Interviewer: The target is an N-acetyltransferase domain-containing protein from Nocardiaceae: MIEIRNATPDEYEAVSDLTVIAYVGGGHVEAHDPYTNRLRDTAERADKAEVRVAVMEGRVVGSVTIAEPASPYADVAQPGELEFRMLAVSPDARGSGVGSALVRHVLDTAYDRGDRAVVMSTQPDMEDARRIYDRNGFVPVPERNWAPVPGVELTVLVRELV

The starting design is a 90-residue minibinder: GSLDVTLSFSEENPDEALEKIVEQLKKKGDVEVLEDPESIKSATLRVDDLKLDVLPVGDRRLFILKRGKEVEVYKKNVSSPKPVRISGFN

Folding the sequences together gives this model.
Amino acid sequence: MIEIRNATPDEYEAVSDLTVIAYVGGGHVEAHDPYTNRLRDTAERADKAEVRVAVMEGRVVGSVTIAEPASPYADVAQPGELEFRMLAVSPDARGSGVGSALVRHVLDTAYDRGDRAVVMSTQPDMEDARRIYDRNGFVPVPERNWAPVPGVELTVLVRELV
Amino acid sequence: GSLDVTLSFSEENPDEALEKIVEQLKKKGDVEVLEDPESIKSATLRVDDLKLDVLPVGDRRLFILKRGKEVEVYKKNVSSPKPVRISGFN
């Protein structure tokens, strides 16, 4: 059984570990990339956004960050949209449905808040995560694509709720 | 470790621990330091097809050892003189 809830402060280090392992260990972000500072600073992220954990058998096995448009962690969300980012699943729990459960939780959260859509930005090489997004009805919106730095273009995916 | 590298992290000083890891990797071949951001004592080290990424999480370091698709992750707990393998995948 997968429980999804807010991270507690005593879980922030576990979230930082699993997020860095997923992104750096998975080869998507280089260890020296300044972005790793945001990946590992779970306390700041939980202060300025909403950090969820997925728990199985008493262990944190996944995490996602939810950001409303006013949050400094929302890069692309417009009014009426909810954004998520930094979806990460422990390698030990891959294939257990944790990633899909976290994405569905975000969709349910947005629906309950009356948002019209969920939005996120993704890197092209995150194939496993892309399958989760496609399965949950996310579609590319290329006119919203953007580049956080020159040469790195992120694909914006949107799941409309209405 | 299962990637034919035994890393020793028994030092109380993280900087000394990293230096000892470099010394151990030099026994495997010439070490190439790819990046070492000055402010946080992180590093990327490479010997042949073995890559080690070191970066801080909290007041500890995460060690990501990679050979091809095989990945092993280690972390030194506050109460332990040796790092503990906390993940492994390929």

Where do they meet?

Designer: The binder's strands lie across target helices and loops. Binder L55, L62, I64 and V73 cover a hydrophobic patch around target V20, I21, V24 and A31. Binder K51, R60 and K75 form salt bridges with target acids. All structures and binding changes here are computational predictions, not observations.

Interviewer: What does the binder mutation D36N do to affinity?

Designer: It raises predicted affinity. The aspartate has no steady contact, whereas asparagine rests against target P34. The pose also shifts, bringing binder V57 onto target V20 and separating binder K75 from target E13, so the benefit may be indirect. D36N is carried forward.

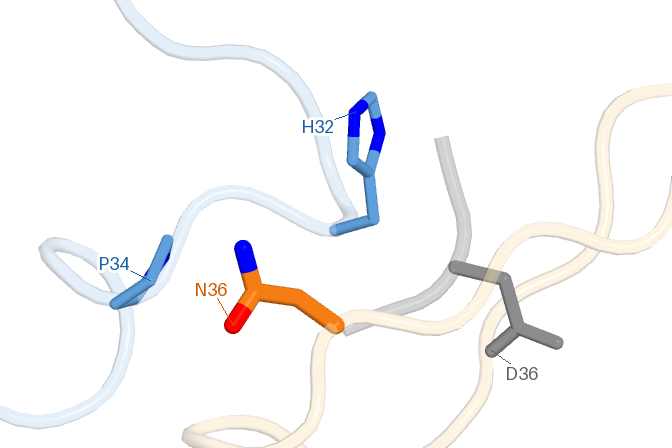
D36N near target H32 and P34, with the old binder overlaid on the new pose, the old side chain gray, the new orange and target residues blue. Dashes in these pictures mark polar contacts in a single prediction; the discussion ignores those that don't recur across predictions.

Interviewer: If the best design so far acquires E38D and D53L, which way does binding move?

Designer: Sharply downward, the model says. Binder E38 had grazed target P34 and N37, and binder D53 lay against target V24 and A31. The variant cannot be placed reliably, and neither mutation can be singled out.

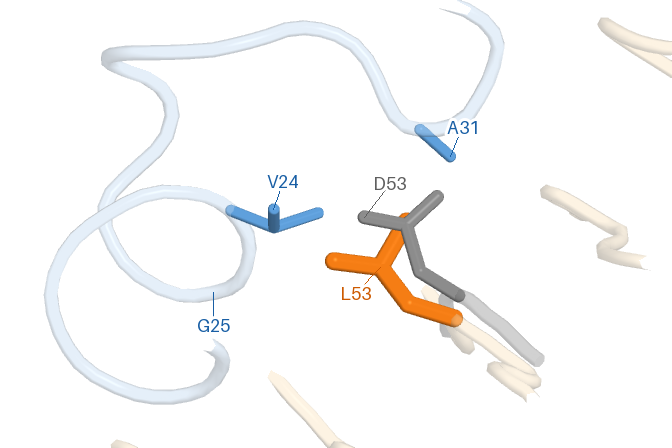
D53L with target V24, G25 and A31.

Interviewer: Is binding worse or better with R46E?

Designer: Far worse, by prediction, with no dependable pose. Binder R46, on strand 3, has no steady target contact, so contacts don't explain this. Reversing its charge might disfavor approach to an acidic site.

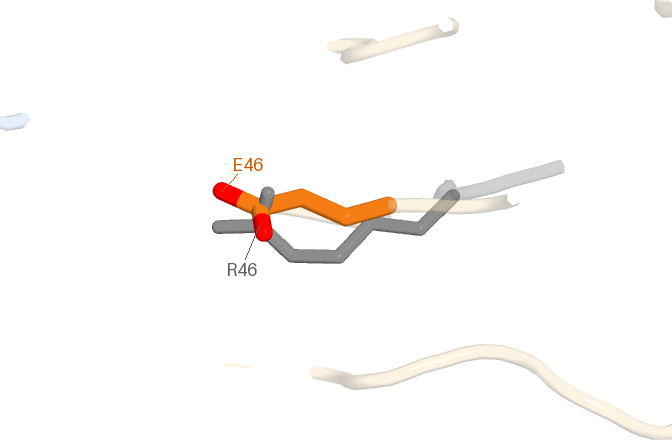
R46E, with no target residue close enough to draw.

Interviewer: Would the L34Y variant lose grip?

Designer: No, its modelled grip tightens. Both side chains lean on target H32 from strand 2, and binder I40 gains contact with target T36. A longer side chain with a flat end may cover the histidine better. L34Y stays.

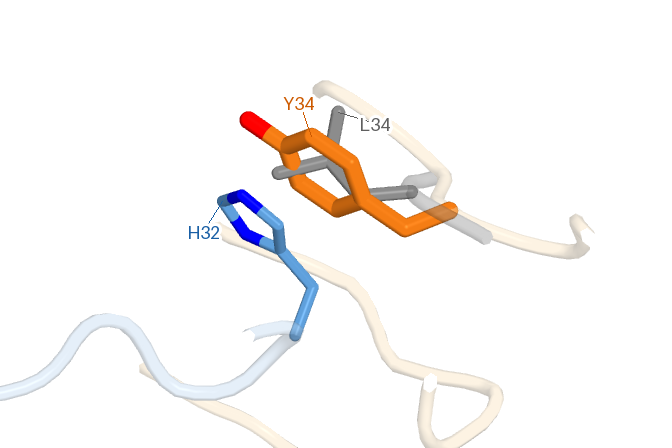
L34Y beside target H32.

Interviewer: What do E38Y and K82S do to affinity?

Designer: They are predicted to raise it. In a binder loop, Y38 settles against target P34 and N37, where glutamate only brushed the proline. Binder N36 gains a hydrogen bond to target N37, and binder P37 meets target P34. Position 82 has no steady contact either way, making tyrosine the likelier contributor, though that is not isolated. Both are kept.

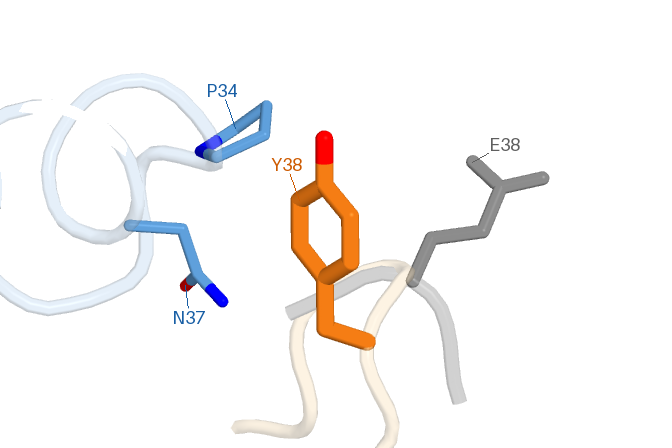
E38Y with target P34 and N37, the old binder overlaid on the new pose.

Interviewer: Suppose we add Y34I and Y38M. Where does binding go?

Designer: Steeply down, in the model. Isoleucine still touches target H32, but methionine keeps only target P34, and binder N36 loses its hydrogen bond. The tyrosines may support this edge of the interface, though their shares can't be separated.

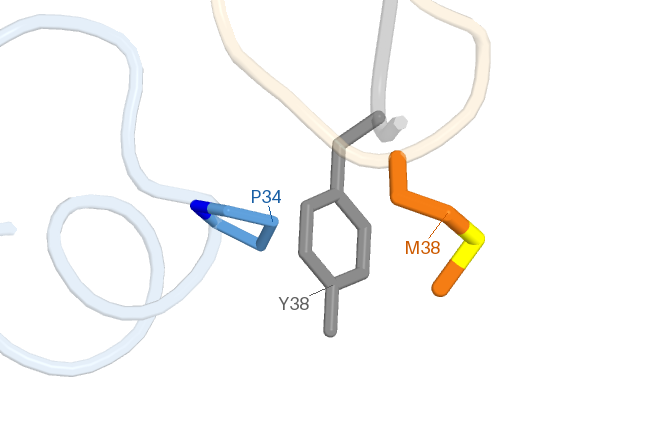
Y38M with target P34, the old binder overlaid on the new pose.

Interviewer: Is binding better or worse with R60P?

Designer: Much worse, as computed. Binder R60, on strand 5, forms salt bridges with target E13 and D17. Proline removes the charge and a backbone hydrogen-bond donor, and either loss could explain why no reliable pose emerges.

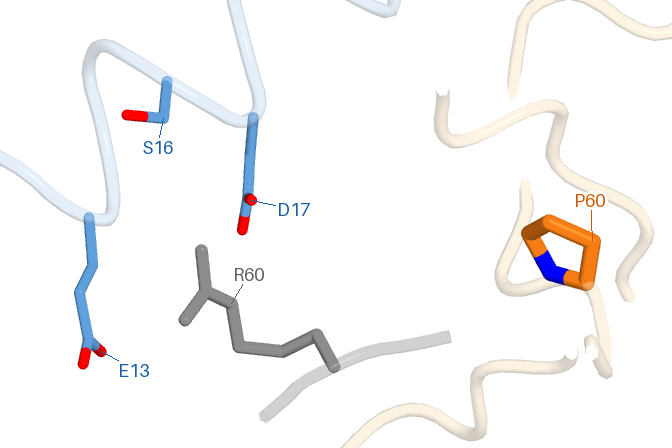
R60P overlaid on the earlier pose, with target E13, S16 and D17.

Interviewer: Would Y34R loosen the grip?

Designer: No, the predicted grip is about the same. Arginine lies against target H32 and adds a hydrogen bond to it. Its flat guanidinium group may stand in for the ring. The best design so far keeps Y34.

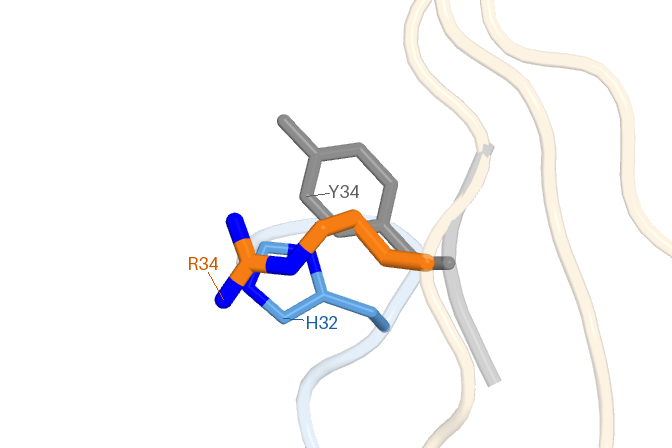
Y34R beside target H32.

Interviewer: How does L55H affect affinity?

Designer: It greatly reduces expected affinity. Binder L55, on strand 4, sits against target A31, and with histidine the model finds no convincing placement. A polar ring probably fits this hydrophobic spot poorly.

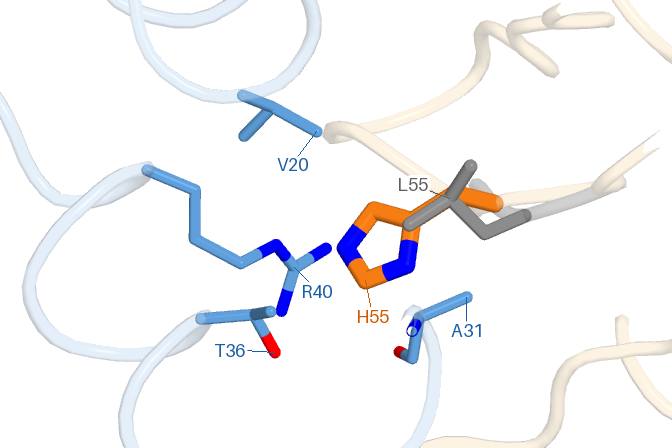
L55H with target V20, A31, T36 and R40.

Interviewer: With N36D and L55A together, which way would binding move?

Designer: Far downward, by prediction. Aspartate loses the hydrogen bond to target N37, alanine only skims target V20 and A31, and binder Y38 leaves target P34 and N37. The reversion undoes an earlier gain and alanine removes hydrophobic bulk, so both may contribute.

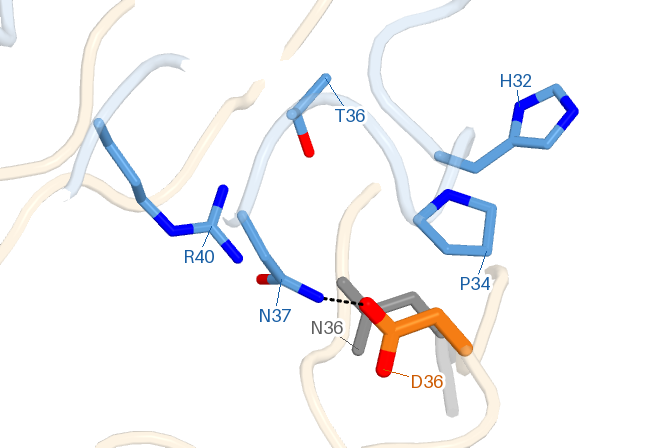
N36D with target H32, P34, T36, N37 and R40.

Interviewer: Is binding worse or better with Y38K and K75R?

Designer: Far worse, in the model. Lysine at 38 touches target N37 but loses P34. Arginine at 75, on strand 6, keeps the salt bridge to target D17 but not the close packing. Either loss could matter.

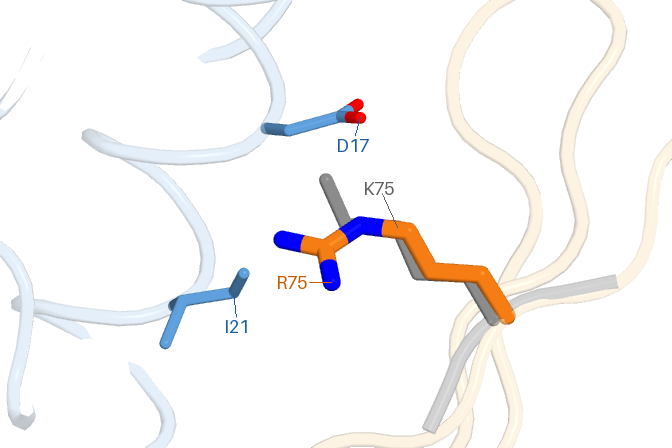
K75R with target D17 and I21.

Interviewer: Would a variant with R60I and L62M lose grip?

Designer: Yes, its computed grip loosens greatly, leaving no trustworthy pose. Isoleucine cannot form the salt bridges to target E13 and D17, while methionine replaces a leucine nestled against target D17 and I21. Lost charge would fit the R60P result too, but methionine may share responsibility.

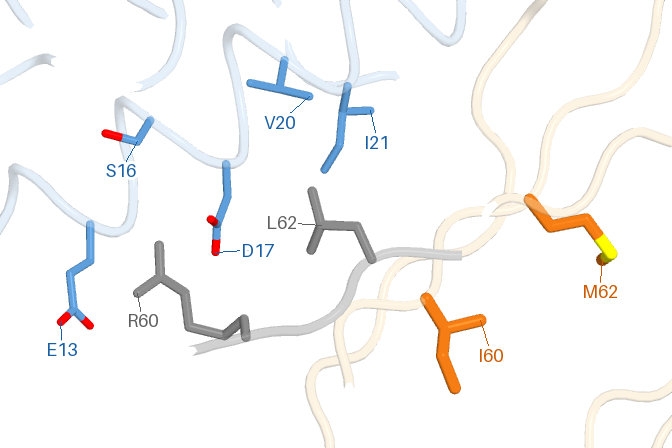
R60I and L62M overlaid on the earlier pose, with target E13, S16, D17, V20 and I21.

Interviewer: What does L55V do to affinity?

Designer: It lowers predicted affinity, though less than histidine does. Valine touches target V20 instead of A31. It is hydrophobic but shorter, which suggests that leucine's reach and shape matter too.

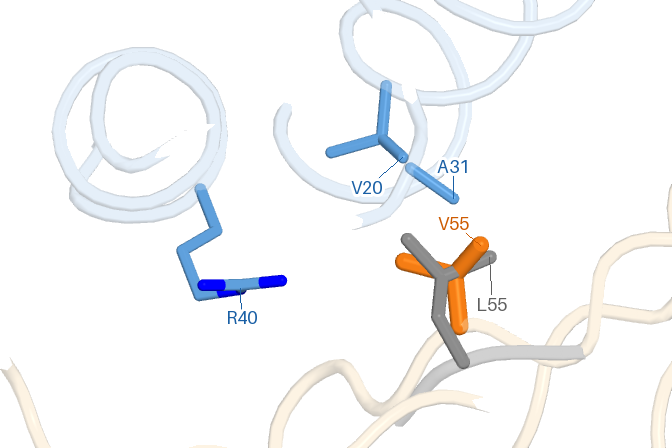
L55V with target V20, A31 and R40.

Interviewer: If the best design so far takes Y34F, where does binding move?

Designer: Probably nowhere; the prediction stays about flat. Phenylalanine keeps the contact with target H32, so the hydroxyl appears dispensable. Y34 remains.

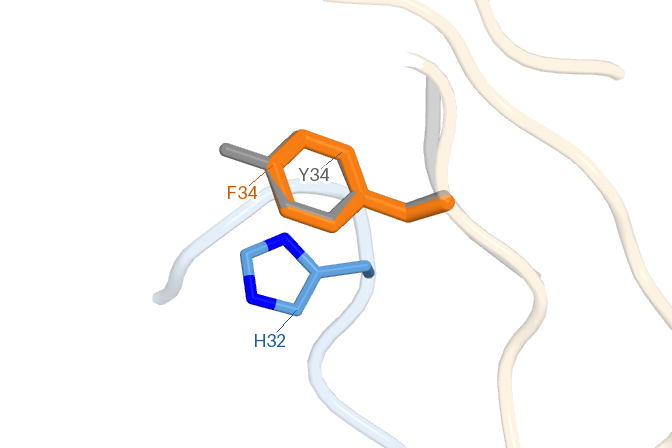
Y34F beside target H32.

Interviewer: Is binding better or worse with S42D?

Designer: It is predicted to be far worse. The serine, on strand 3, lightly touches target A31 and H32. Aspartate presses against that histidine, while binder L62 and K75 lose packing against target I21 and D17, respectively. A larger, charged group may disturb how the sheet sits.

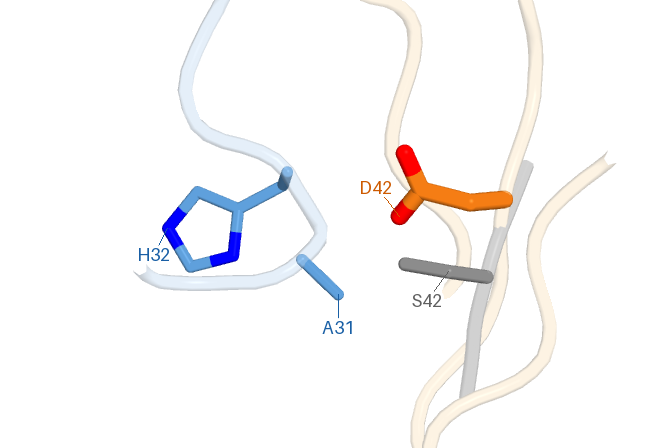
S42D with target A31 and H32.

Interviewer: Which design is best overall?

Designer: The one carrying L34Y, D36N, E38Y and K82S, predicted to bind far better than the start, with a confidently modelled interface: GSLDVTLSFSEENPDEALEKIVEQLKKKGDVEVYENPYSIKSATLRVDDLKLDVLPVGDRRLFILKRGKEVEVYKKNVSSPSPVRISGFN

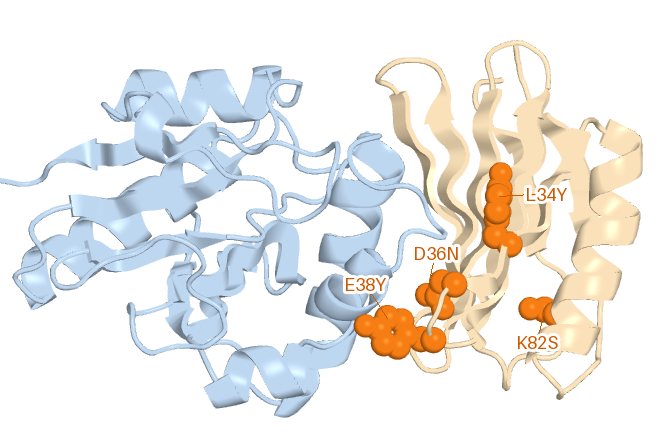
The final complex, with the target pale blue, the binder pale orange and side chains that differ from the start as orange spheres.

Interviewer: So what does this target want from a binder?

Designer: The predictions favor a hydrophobic center flanked by positive charges. Leucine does best of the residues tried at binder position 55, against target A31. Binder V57, L62, I64 and V73 cover target V20, I21 and V24, although none is tested alone. Binder R60 pairs with target E13 and D17, binder K75 with target D17, and the untested binder K51 with target E30.

The gains cluster along target H32 to N37. There the predictions favor a large, flat-ended side chain at binder position 34, whether tyrosine, phenylalanine or arginine, a neutral amide at 36, and probably tyrosine at 38.

They disfavor acids at binder positions 36, 42 and 46, a shorter or polar residue at 55, and proline at 60. Variants replacing binder Y38, D53, L62 or K75 also fare badly in the model, but each carries another mutation, so those warnings are less certain.